# An antibody Fv against a DUF433 protein

The surface that this antibody covers on the DUF433 domain-containing protein from Halobacteriales has three parts. Loops near the target's N-terminus present glycines, a leucine and several arginines. A central patch mixes acidic and basic side chains, and a helical stretch near the C-terminus offers alanines among polar residues. All structures and effects described here are predictions from a model, and none has been checked by experiment.

Target sequence: MTQIVSTEGTLGGEPRIDGRRIGVLHIAARVIDKGEHPEDVAADYELDLAAVHHALAYYYDHPDEMQEWREKKHQAAQRAHERQLDPEKFRQHA

Starting Fv: VH: QVQLQQSGPRLVRPSQTLSLTCAISGDSISSEDDAWSWIRQSPSRGLEWLGRTYYFKKWQNDYAVSVKSRITVNPDTSRNQFTLQLNSVTPEDTALYYCARANYYVTSFGYFVFYYWGQGTLVTVSS VL: QSALTQPASVSGSPGQSITISCTGTSSDVRRFNYVNWYQQHPDKAPKVLLYEVSIRLSGVSSRFSGSKSGNTASLTISGLQAEDQADYHCSSYANIRELVFGGGTKLTVL

In silico complex, binder last:
Amino acid sequence: MTQIVSTEGTLGGEPRIDGRRIGVLHIAARVIDKGEHPEDVAADYELDLAAVHHALAYYYDHPDEMQEWREKKHQAAQRAHERQLDPEKFRQHA
Amino acid sequence: QVQLQQSGPRLVRPSQTLSLTCAISGDSISSEDDAWSWIRQSPSRGLEWLGRTYYFKKWQNDYAVSVKSRITVNPDTSRNQFTLQLNSVTPEDTALYYCARANYYVTSFGYFVFYYWGQGTLVTVSS
Amino acid sequence: QSALTQPASVSGSPGQSITISCTGTSSDVRRFNYVNWYQQHPDKAPKVLLYEVSIRLSGVSSRFSGSKSGNTASLTISGLQAEDQADYHCSSYANIRELVFGGGTKLTVL
């Protein structure tokens, strides 16, 4: 049976498919935001179609949690972009 | 800051095993949501992703179909490095080999982007 | 699966805008939401410019922009400068486990 789980240390604790490193928001971004067909998303992620639908159900059942995770991921992406050292920046000082 | 430093032989004979090492400094190979890849580049094929290693419940691998029968990528957590072994090489394996670090967490779809690359190692396969 | 086709070379003069295309052989246009662009100067490793079609990494000039239409992703460089002379590579995914690169495009600034 497909379950949605959260594990500290995996995708930052984000809700995800049990046994996979594929998050509810990854699936929502493809199906809801980009309009991809759930069957195509399931095939591409190597998931059962039921798993994709469980993720979408979780997404719709937890709107506040999903918004909180979007903000957390946005902030994490901004920090990663800002802290990432460009090898070209190192070479500028040689 | 993160650096990837490559090492290994630059000349390998046909039918032998090509072995390269990528040492990681500035962060841990066990960093969450990272994956560690080998990518090569040749004039005839351009850039070619070969495979990766990453930790999820256990260390796992994904390999490109074109090389999956011959490739092994292994982590070495005690030395904070990972290796490439490519068996049974031919002159068509002559290429500039790169290691690269990617992250799952910050992308919208869970696909990799290669933010950090090693310096490259030109490996020639010839008699 | 799908191969990614790029023109072998493109040229432009300083100040001009140029576009480099990346075309899939697959009919699945949705794969082009995952296209990344890398810049590679001679004797250096590639560096990522854009991911997910149009998202620029921190420190990448706004002169670099990305778009897609149908089965083609495009990298546009406006206000072309001498330092933009480099190889440019697109990448996308054959599946969740396998990444593919385009053949690369050599940009010459004349």
């Amino acid at each position: 049976m497909t379950q949605i789980v959260s594990t500290e240390g995996t995708l930052g604790g984000e809700p995800r498919i049990d046994g996979r490193r594929i998050g509810v928001l990854h699936i929502a971004a493809r199906v809801i935001d980009k309009g991809e067909h759930p069957e195509d998303v399931a095939a591409d992620y190597e998931l059962d179609l039921a798993a994709v639908h469980h993720a979408l159900a979780y997404y719709y059942d937890h709107p506040d949690e999903m918004q909180e995770w979007r903000e957390k991921k946005h902030q994490a992406a901004q920090r990663a972009h800002e802290r990432q050292l460009d090898p070209e920046k190192f070479r500028q000082h040689a | 800051q993160v650096q990837l430093q490559q090492s290994g032989p630059r000349l390998v004979r046909p039918s032998q095993t090509l072995s390269l090492t990528c040492a990681i400094s500035g962060d841990s190979i066990s960093s969450e949501d990272d994956a560690w890849s080998w990518i090569r580049q040749s004039p005839s094929r351009g850039l070619e992703w070969l495979g990766r290693t990453y930790y999820f419940k256990k260390w796992q691998n994904d390999y490109a179909v074109s090389v999956k029968s011959r490739i092994t990528v292994n982590p070495d957590t005690s030395r904070n490095q990972f290796t490439l072994q490519l068996n049974s090489v031919t002159p068509e394996d002559t290429a500039l080999y790169y290691c690269a670090r990617a992250n799952y967490y910050v992308t919208s779809f869970g696909y990799f982007v290669f933010y950090y690359w090693g310096q490259g190692t030109l490996v020639t396969v010839s008699s | 699966q799908s191969a990614l086709t790029q023109p072998a070379s493109v040229s432009g003069s300083p100040g001009q805008s140029i576009t480099i295309s990346c075309t899939g052989t697959s009919s699945d246009v949705r794969r082009f939401n995952y296209v990344n662009w890398y810049q590679q100067h001679p004797d250096k490793a590639p560096k990522v410019l854009l991911y997910e079609v149009s998202i620029r990494l921190s420190g990448v000039s706004s002169r670099f922009s990305g778009s897609k239409s149908g089965n083609t992703a495009s990298l546009t460089i406006s206000g072309l400068q001498a330092e933009d002379q480099a190889d440019y590579h697109c990448s996308s995914y054959a599946n969740i486990r396998e990444l593919v690169f385009g053949g690369g495009t050599k940009l010459t600034v004349l």

Residues are numbered sequentially along each chain, not by an antibody convention, and VH and VL mark the binder's heavy and light chains. Each mutant is made from, and compared with, the best design so far, called the parent.

## The VH loops

VH Asp34→Glu, in CDR-H1, leaves predicted affinity about the same. Either acid only grazes target Arg21, so the extra methylene appears to bring nothing new within reach. The starting design remains the parent.

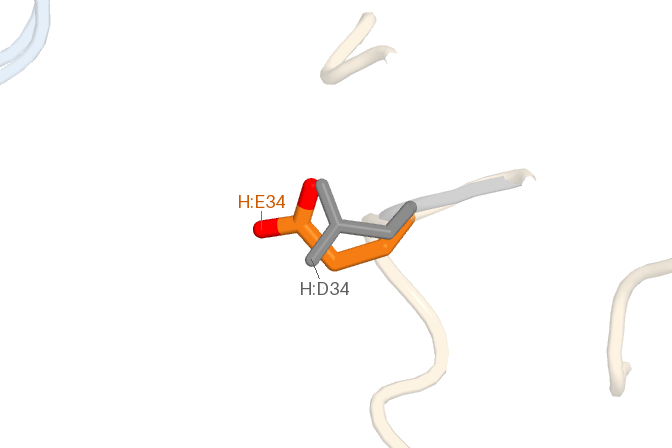
VH Asp34→Glu, with the old side chain gray and the new one orange; target residues are blue in close-ups, but none is near enough to appear here. Dashes in these pictures mark polar contacts in a single prediction; some don't hold up in repeat predictions, and the text doesn't count them.

With VH Phe109→Ser, in CDR-H3, predicted binding is essentially unchanged. The ring lies against target Ala29, Arg30 and Lys34, and serine gives up that packing while keeping the backbone hydrogen bond to target Tyr45. The ring may therefore contribute less than its contacts suggest. The swap is not kept.

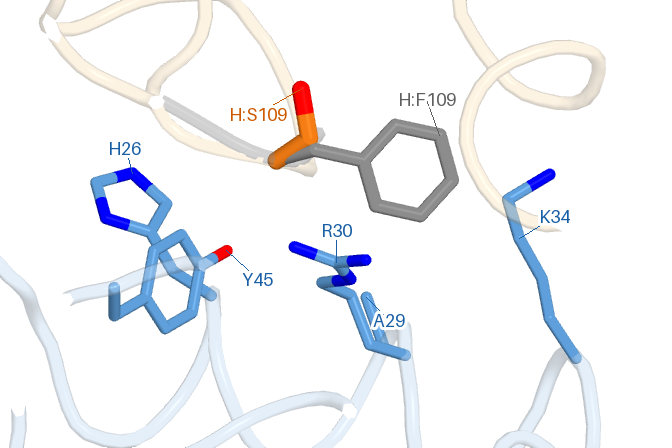
VH Phe109→Ser beside target His26, Ala29, Arg30, Lys34 and Tyr45.

The mutant VH Tyr104→Ser is inferior by the score and is set aside. This CDR-H3 tyrosine rests on target Arg21, whereas serine only brushes target Leu11, Arg21 and His26. The short side chain probably cannot fill the space that the ring occupies.

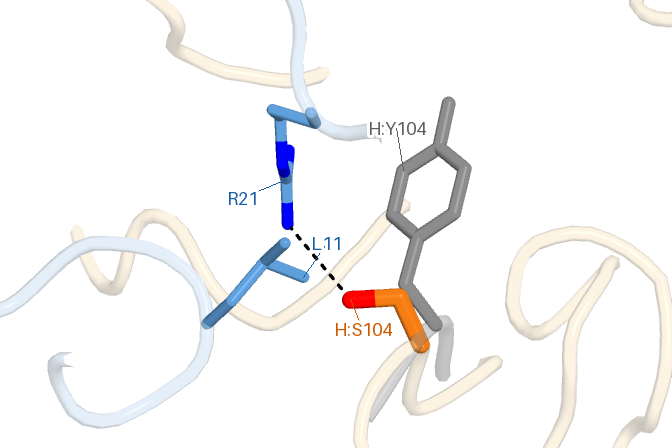
VH Tyr104→Ser with target Leu11 and Arg21.

## The charged patch and its surroundings

Predicted affinity increases when VH Tyr111→Phe, VL Asn33→Asp and VL Ile96→Met are made together. In CDR-H3, Tyr111 hydrogen-bonds to target Arg30 and touches target Tyr45; phenylalanine, lacking the hydroxyl, settles on target Leu11 and Arg21 instead. In CDR-L1, Asp33 retains the contact with target Lys34, a complementary charge, although it also lies near the like charge of target Glu36. In CDR-L3, Ile96 meets target Ile22, Tyr45 and Glu46, while the more flexible methionine meets target Asp44 and Tyr45.

Elsewhere, VL Arg30 gains a salt bridge to target Glu36, and VH Tyr104 trades target Arg21 for Gly12. No single swap can be credited, and all three pass into the new parent.

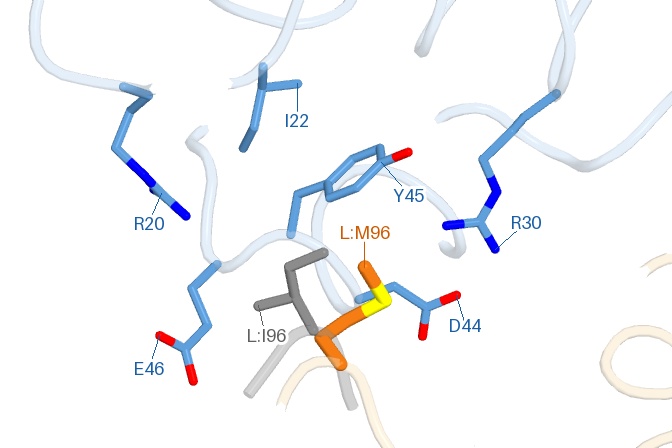
VL Ile96→Met among target Arg20, Ile22, Arg30, Asp44, Tyr45 and Glu46.

VH Glu32→Leu, in CDR-H1, is expected to hurt greatly. Glutamate lies against target Thr10 and hydrogen-bonds to it. Leucine keeps the backbone bond to target Arg21 but rests on target Gly9, and neighbouring contacts with Arg21 rearrange. A hydrocarbon side chain cannot replace the bond to the threonine, which is a likely cause. Glutamate stays.

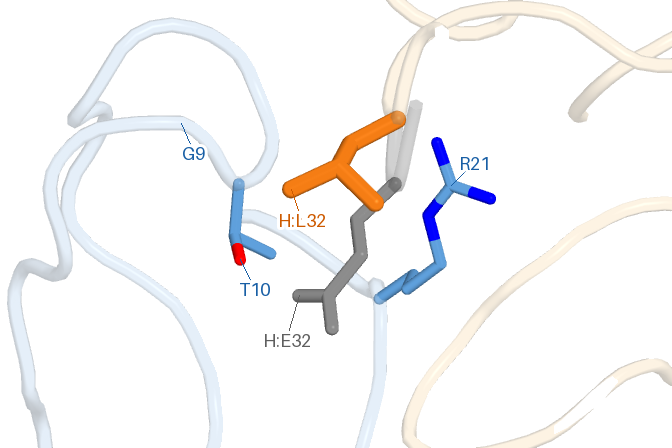
VH Glu32→Leu with target Gly9, Thr10 and Arg21.

The combination of VH Ser108→Thr, VL Arg30→Lys and VL Ser58→Thr is about level with the parent by the score. In CDR-H3, Thr108 loses the serine's contact with target Arg30. In CDR-L1, lysine scarcely reaches target Glu36, where arginine forms salt bridges to both target Glu36 and Asp44. In CDR-L2, Thr58 gives up bonds to target Gln78 but stays with target His81. The whole pose shifts, which may offset these losses. The parent is retained.

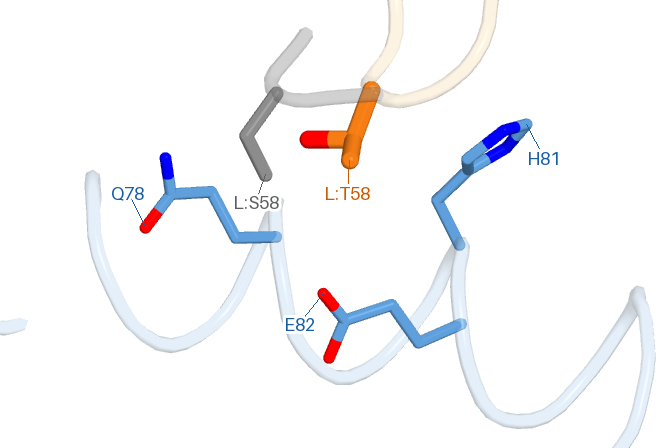
VL Ser58→Thr near target Gln78, His81 and Glu82.

VH Tyr105→Trp, in CDR-H3, is expected neither to help nor to hurt. Tyrosine covers target Ala76 and Ala77. The larger indole spreads over target Leu11, Gly12, Glu14, Trp69, Lys73 and Ala76, and the residue gains hydrogen bonds. Meanwhile VH Tyr104 and Phe111 both lose target Leu11, so tryptophan may largely be taking over surface that its neighbours already cover. It is not carried forward.

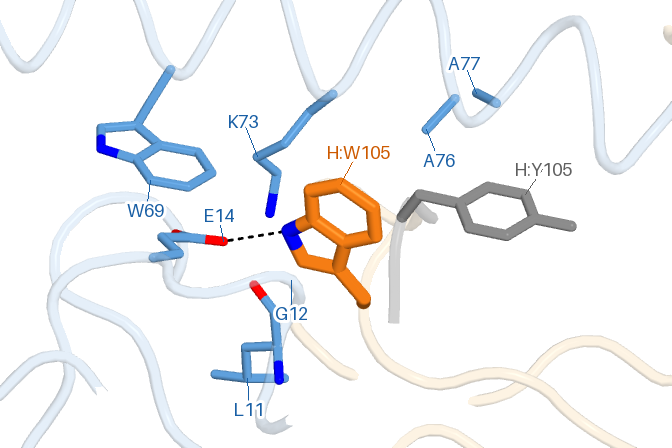
VH Tyr105→Trp with target Leu11, Gly12, Glu14, Trp69, Lys73, Ala76 and Ala77.

For VL Glu52→Met, in CDR-L2, predicted binding is much weaker. Glutamate forms a salt bridge with target Lys34, which the neutral methionine hardly contacts, and VL Tyr34 also loses its hold on that lysine. The charge pair appears to be important, and the parent keeps it.

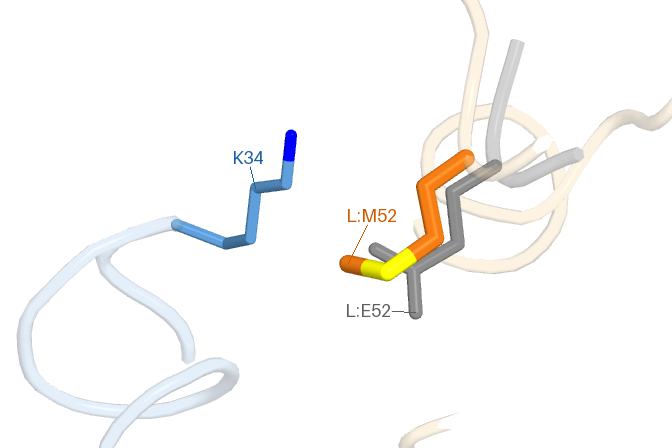
VL Glu52→Met beside target Lys34.

## The target's N-terminal loops

VH Tyr54→Ala, in CDR-H2, makes little difference to predicted affinity. Alanine loses most of the ring's contact with target Arg21, but VH Tyr104 moves onto that arginine and VH Tyr105 picks up target Leu11 and Gly12. These other rings may compensate. The parent is unchanged.

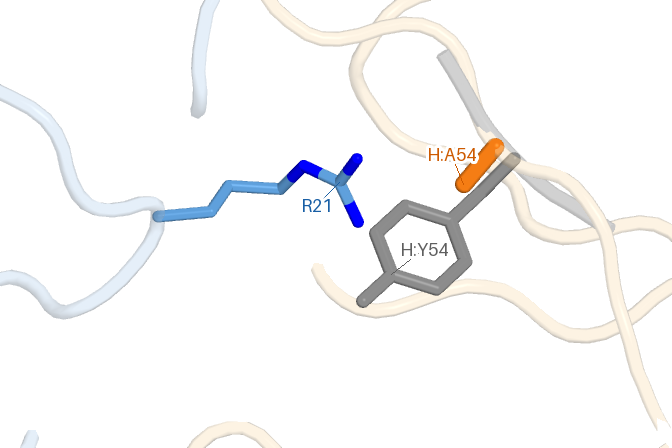
VH Tyr54→Ala beside target Arg21.

With VH Tyr104→Met, predicted affinity decreases. In this parent the tyrosine lies across target Leu11, Gly12 and Lys73, while methionine settles on target Arg21 alone. Since serine is also inferior here, the position seems to need something neither offers, plausibly a broad, rigid ring. Tyrosine is retained.

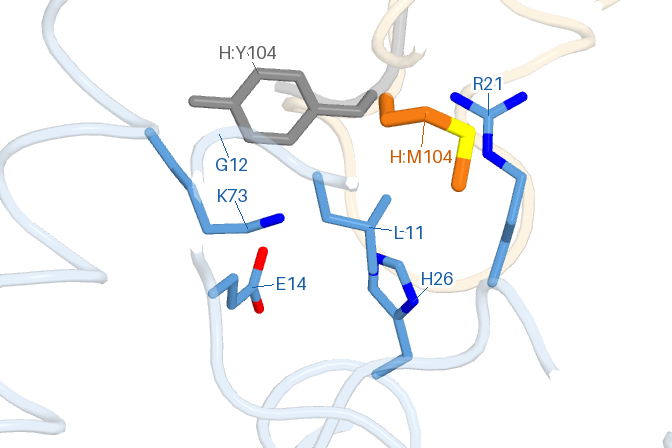
VH Tyr104→Met among target Leu11, Gly12, Glu14, Arg21, His26 and Lys73.

VH Asp33→Tyr, in CDR-H1, is far inferior by the score and is dropped. Aspartate hydrogen-bonds to the backbone of target Leu11 and Gly12; tyrosine touches both residues but bonds to neither. A small carboxylate is well suited to the exposed amide groups of a loop, and added bulk is apparently no substitute.

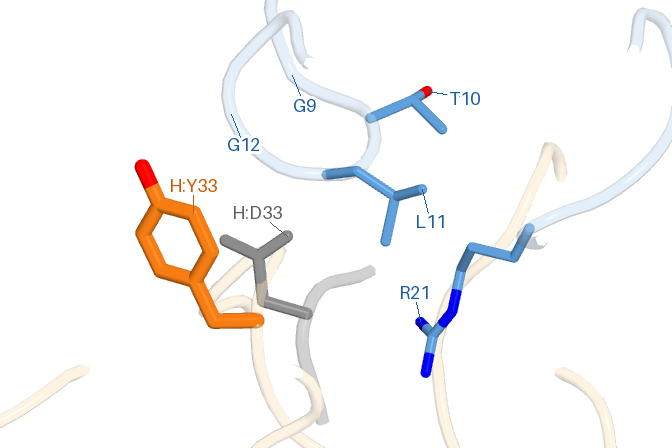
VH Asp33→Tyr with target Gly9, Thr10, Leu11, Gly12 and Arg21.

## CDR-H3 and the target's helices

Together, VH Val106→Lys, VH Ser108→Gln and VL Tyr93→Gln make predicted binding much weaker. Neither VH position 106 in CDR-H3 nor VL position 93 in CDR-L3 contacts the target consistently, before or after. Gln108 loses the serine's contact with target Arg30 and only skims target Ala29, and some packing disappears elsewhere. These contacts do not readily explain so large a change or single out a swap. None is kept.

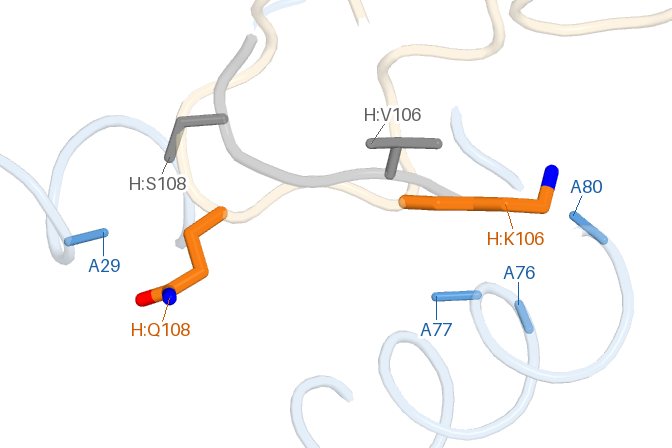
VH Ser108→Gln and Val106→Lys, with the old binder laid onto the new pose, near target Ala29, Ala76, Ala77 and Ala80.

A mutant carrying VH Glu32→Arg, VH Tyr104→Gly and VL Leu57→Trp is far inferior by the score. In the parent, Glu32 bonds to target Thr10, Tyr104 covers target Leu11, Gly12 and Lys73, and Leu57 in CDR-L2 lies along target Ala77, Gln78 and His81. The mutant cannot be placed reliably on the target, so its contacts are unknown. The charge reversal, the lost ring and the added bulk could each contribute. The parent stands.

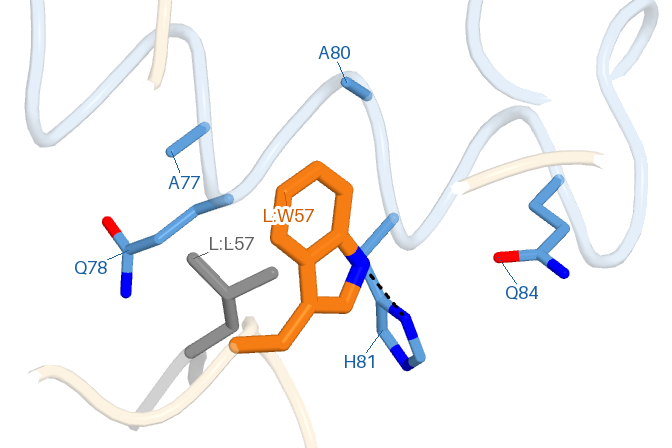
VL Leu57→Trp with target Ala77, Gln78, Ala80, His81 and Gln84.

VH Gly110→Pro, in CDR-H3, is expected to help. Glycine has no lasting contact with the target, whereas proline rests against target His26, and VH Tyr104 gains a backbone hydrogen bond to the same histidine. Proline also restricts the backbone far more than glycine, so it may steady the loop. This mutant becomes the parent.

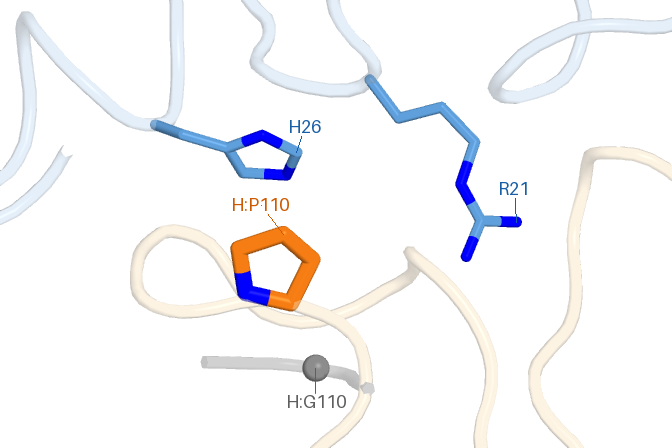
VH Gly110→Pro near target Arg21 and His26.

VH Tyr104→Asp weakens predicted binding. Aspartate forms a salt bridge with target Arg21 but abandons target Leu11, Gly12, Lys73 and His26, and VH Asp33 loses its bond to target Gly12. The new charge pair seems not to repay the loss of the ring, in keeping with the serine and methionine mutants. Tyrosine again stays.

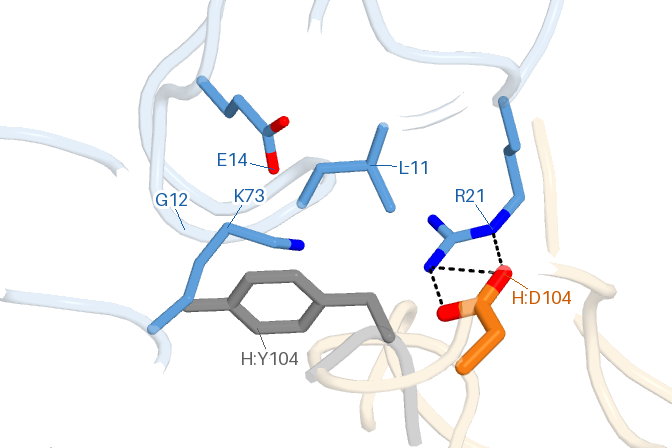
VH Tyr104→Asp among target Leu11, Gly12, Glu14, Arg21 and Lys73.

VH Tyr115→Phe, in CDR-H3, is superior by the score and is kept. The ring's contacts shift from target Ala80 and His81 to Ala77 and Ala80, whose methyl groups plausibly suit a ring without a hydroxyl. VL Ser58 also gains a hydrogen bond to target Glu82, while a few other contacts lapse, so the cause may not be purely local.

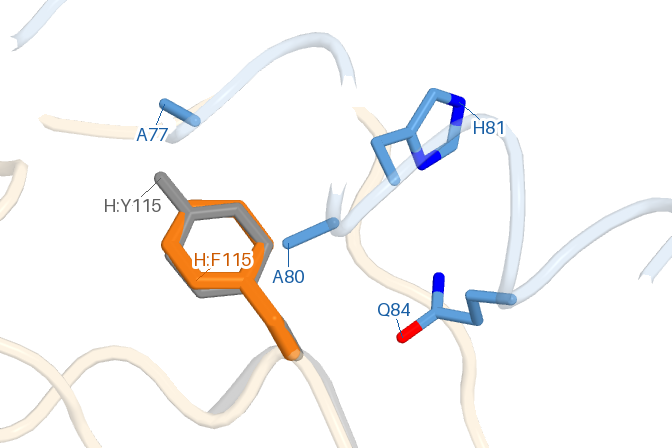
VH Tyr115→Phe with target Ala77, Ala80, His81 and Gln84.

## The whole interface

This last mutant is the best design, with far stronger predicted binding than the start. It carries VH Gly110→Pro, Tyr111→Phe and Tyr115→Phe, together with VL Asn33→Asp and Ile96→Met, and its interface is modelled with confidence.

Final Fv: VH: QVQLQQSGPRLVRPSQTLSLTCAISGDSISSEDDAWSWIRQSPSRGLEWLGRTYYFKKWQNDYAVSVKSRITVNPDTSRNQFTLQLNSVTPEDTALYYCARANYYVTSFPFFVFFYWGQGTLVTVSS VL: QSALTQPASVSGSPGQSITISCTGTSSDVRRFDYVNWYQQHPDKAPKVLLYEVSIRLSGVSSRFSGSKSGNTASLTISGLQAEDQADYHCSSYANMRELVFGGGTKLTVL

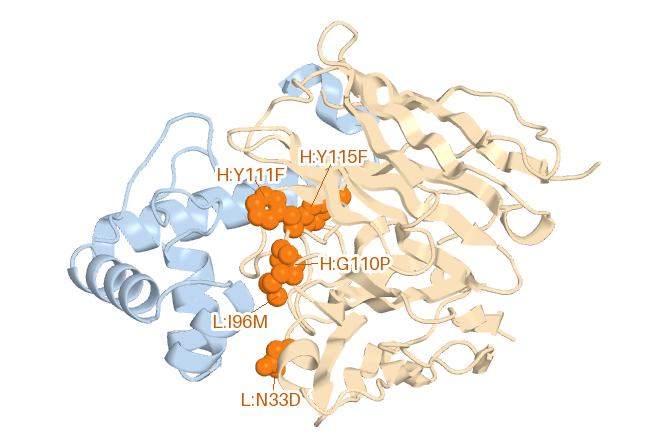
The final complex, with the target pale blue, the binder pale orange and the side chains that differ from the start as orange spheres.

At the target's N-terminal loops, the predictions favor acidic hydrogen-bonding side chains at VH 32 and 33, with tyrosine at VH 104 covering target Leu11 and Gly12. At the charged patch, they favor glutamate at VL 52 opposite target Lys34. Along the helices, they favor proline at VH 110 beside target His26 and phenylalanine at VH 115 over the alanines. VH Phe111, VL Asp33 and VL Met96 are supported only as a set.

The predictions argue against replacing the acids at VH 32, VH 33 or VL 52 with hydrophobic or aromatic side chains, and against removing the ring at VH 104. VH 34, 54, 105 and 109 tolerate the swaps tried. In these models, a side chain matched to its partner counts for more than one that simply touches more of the target.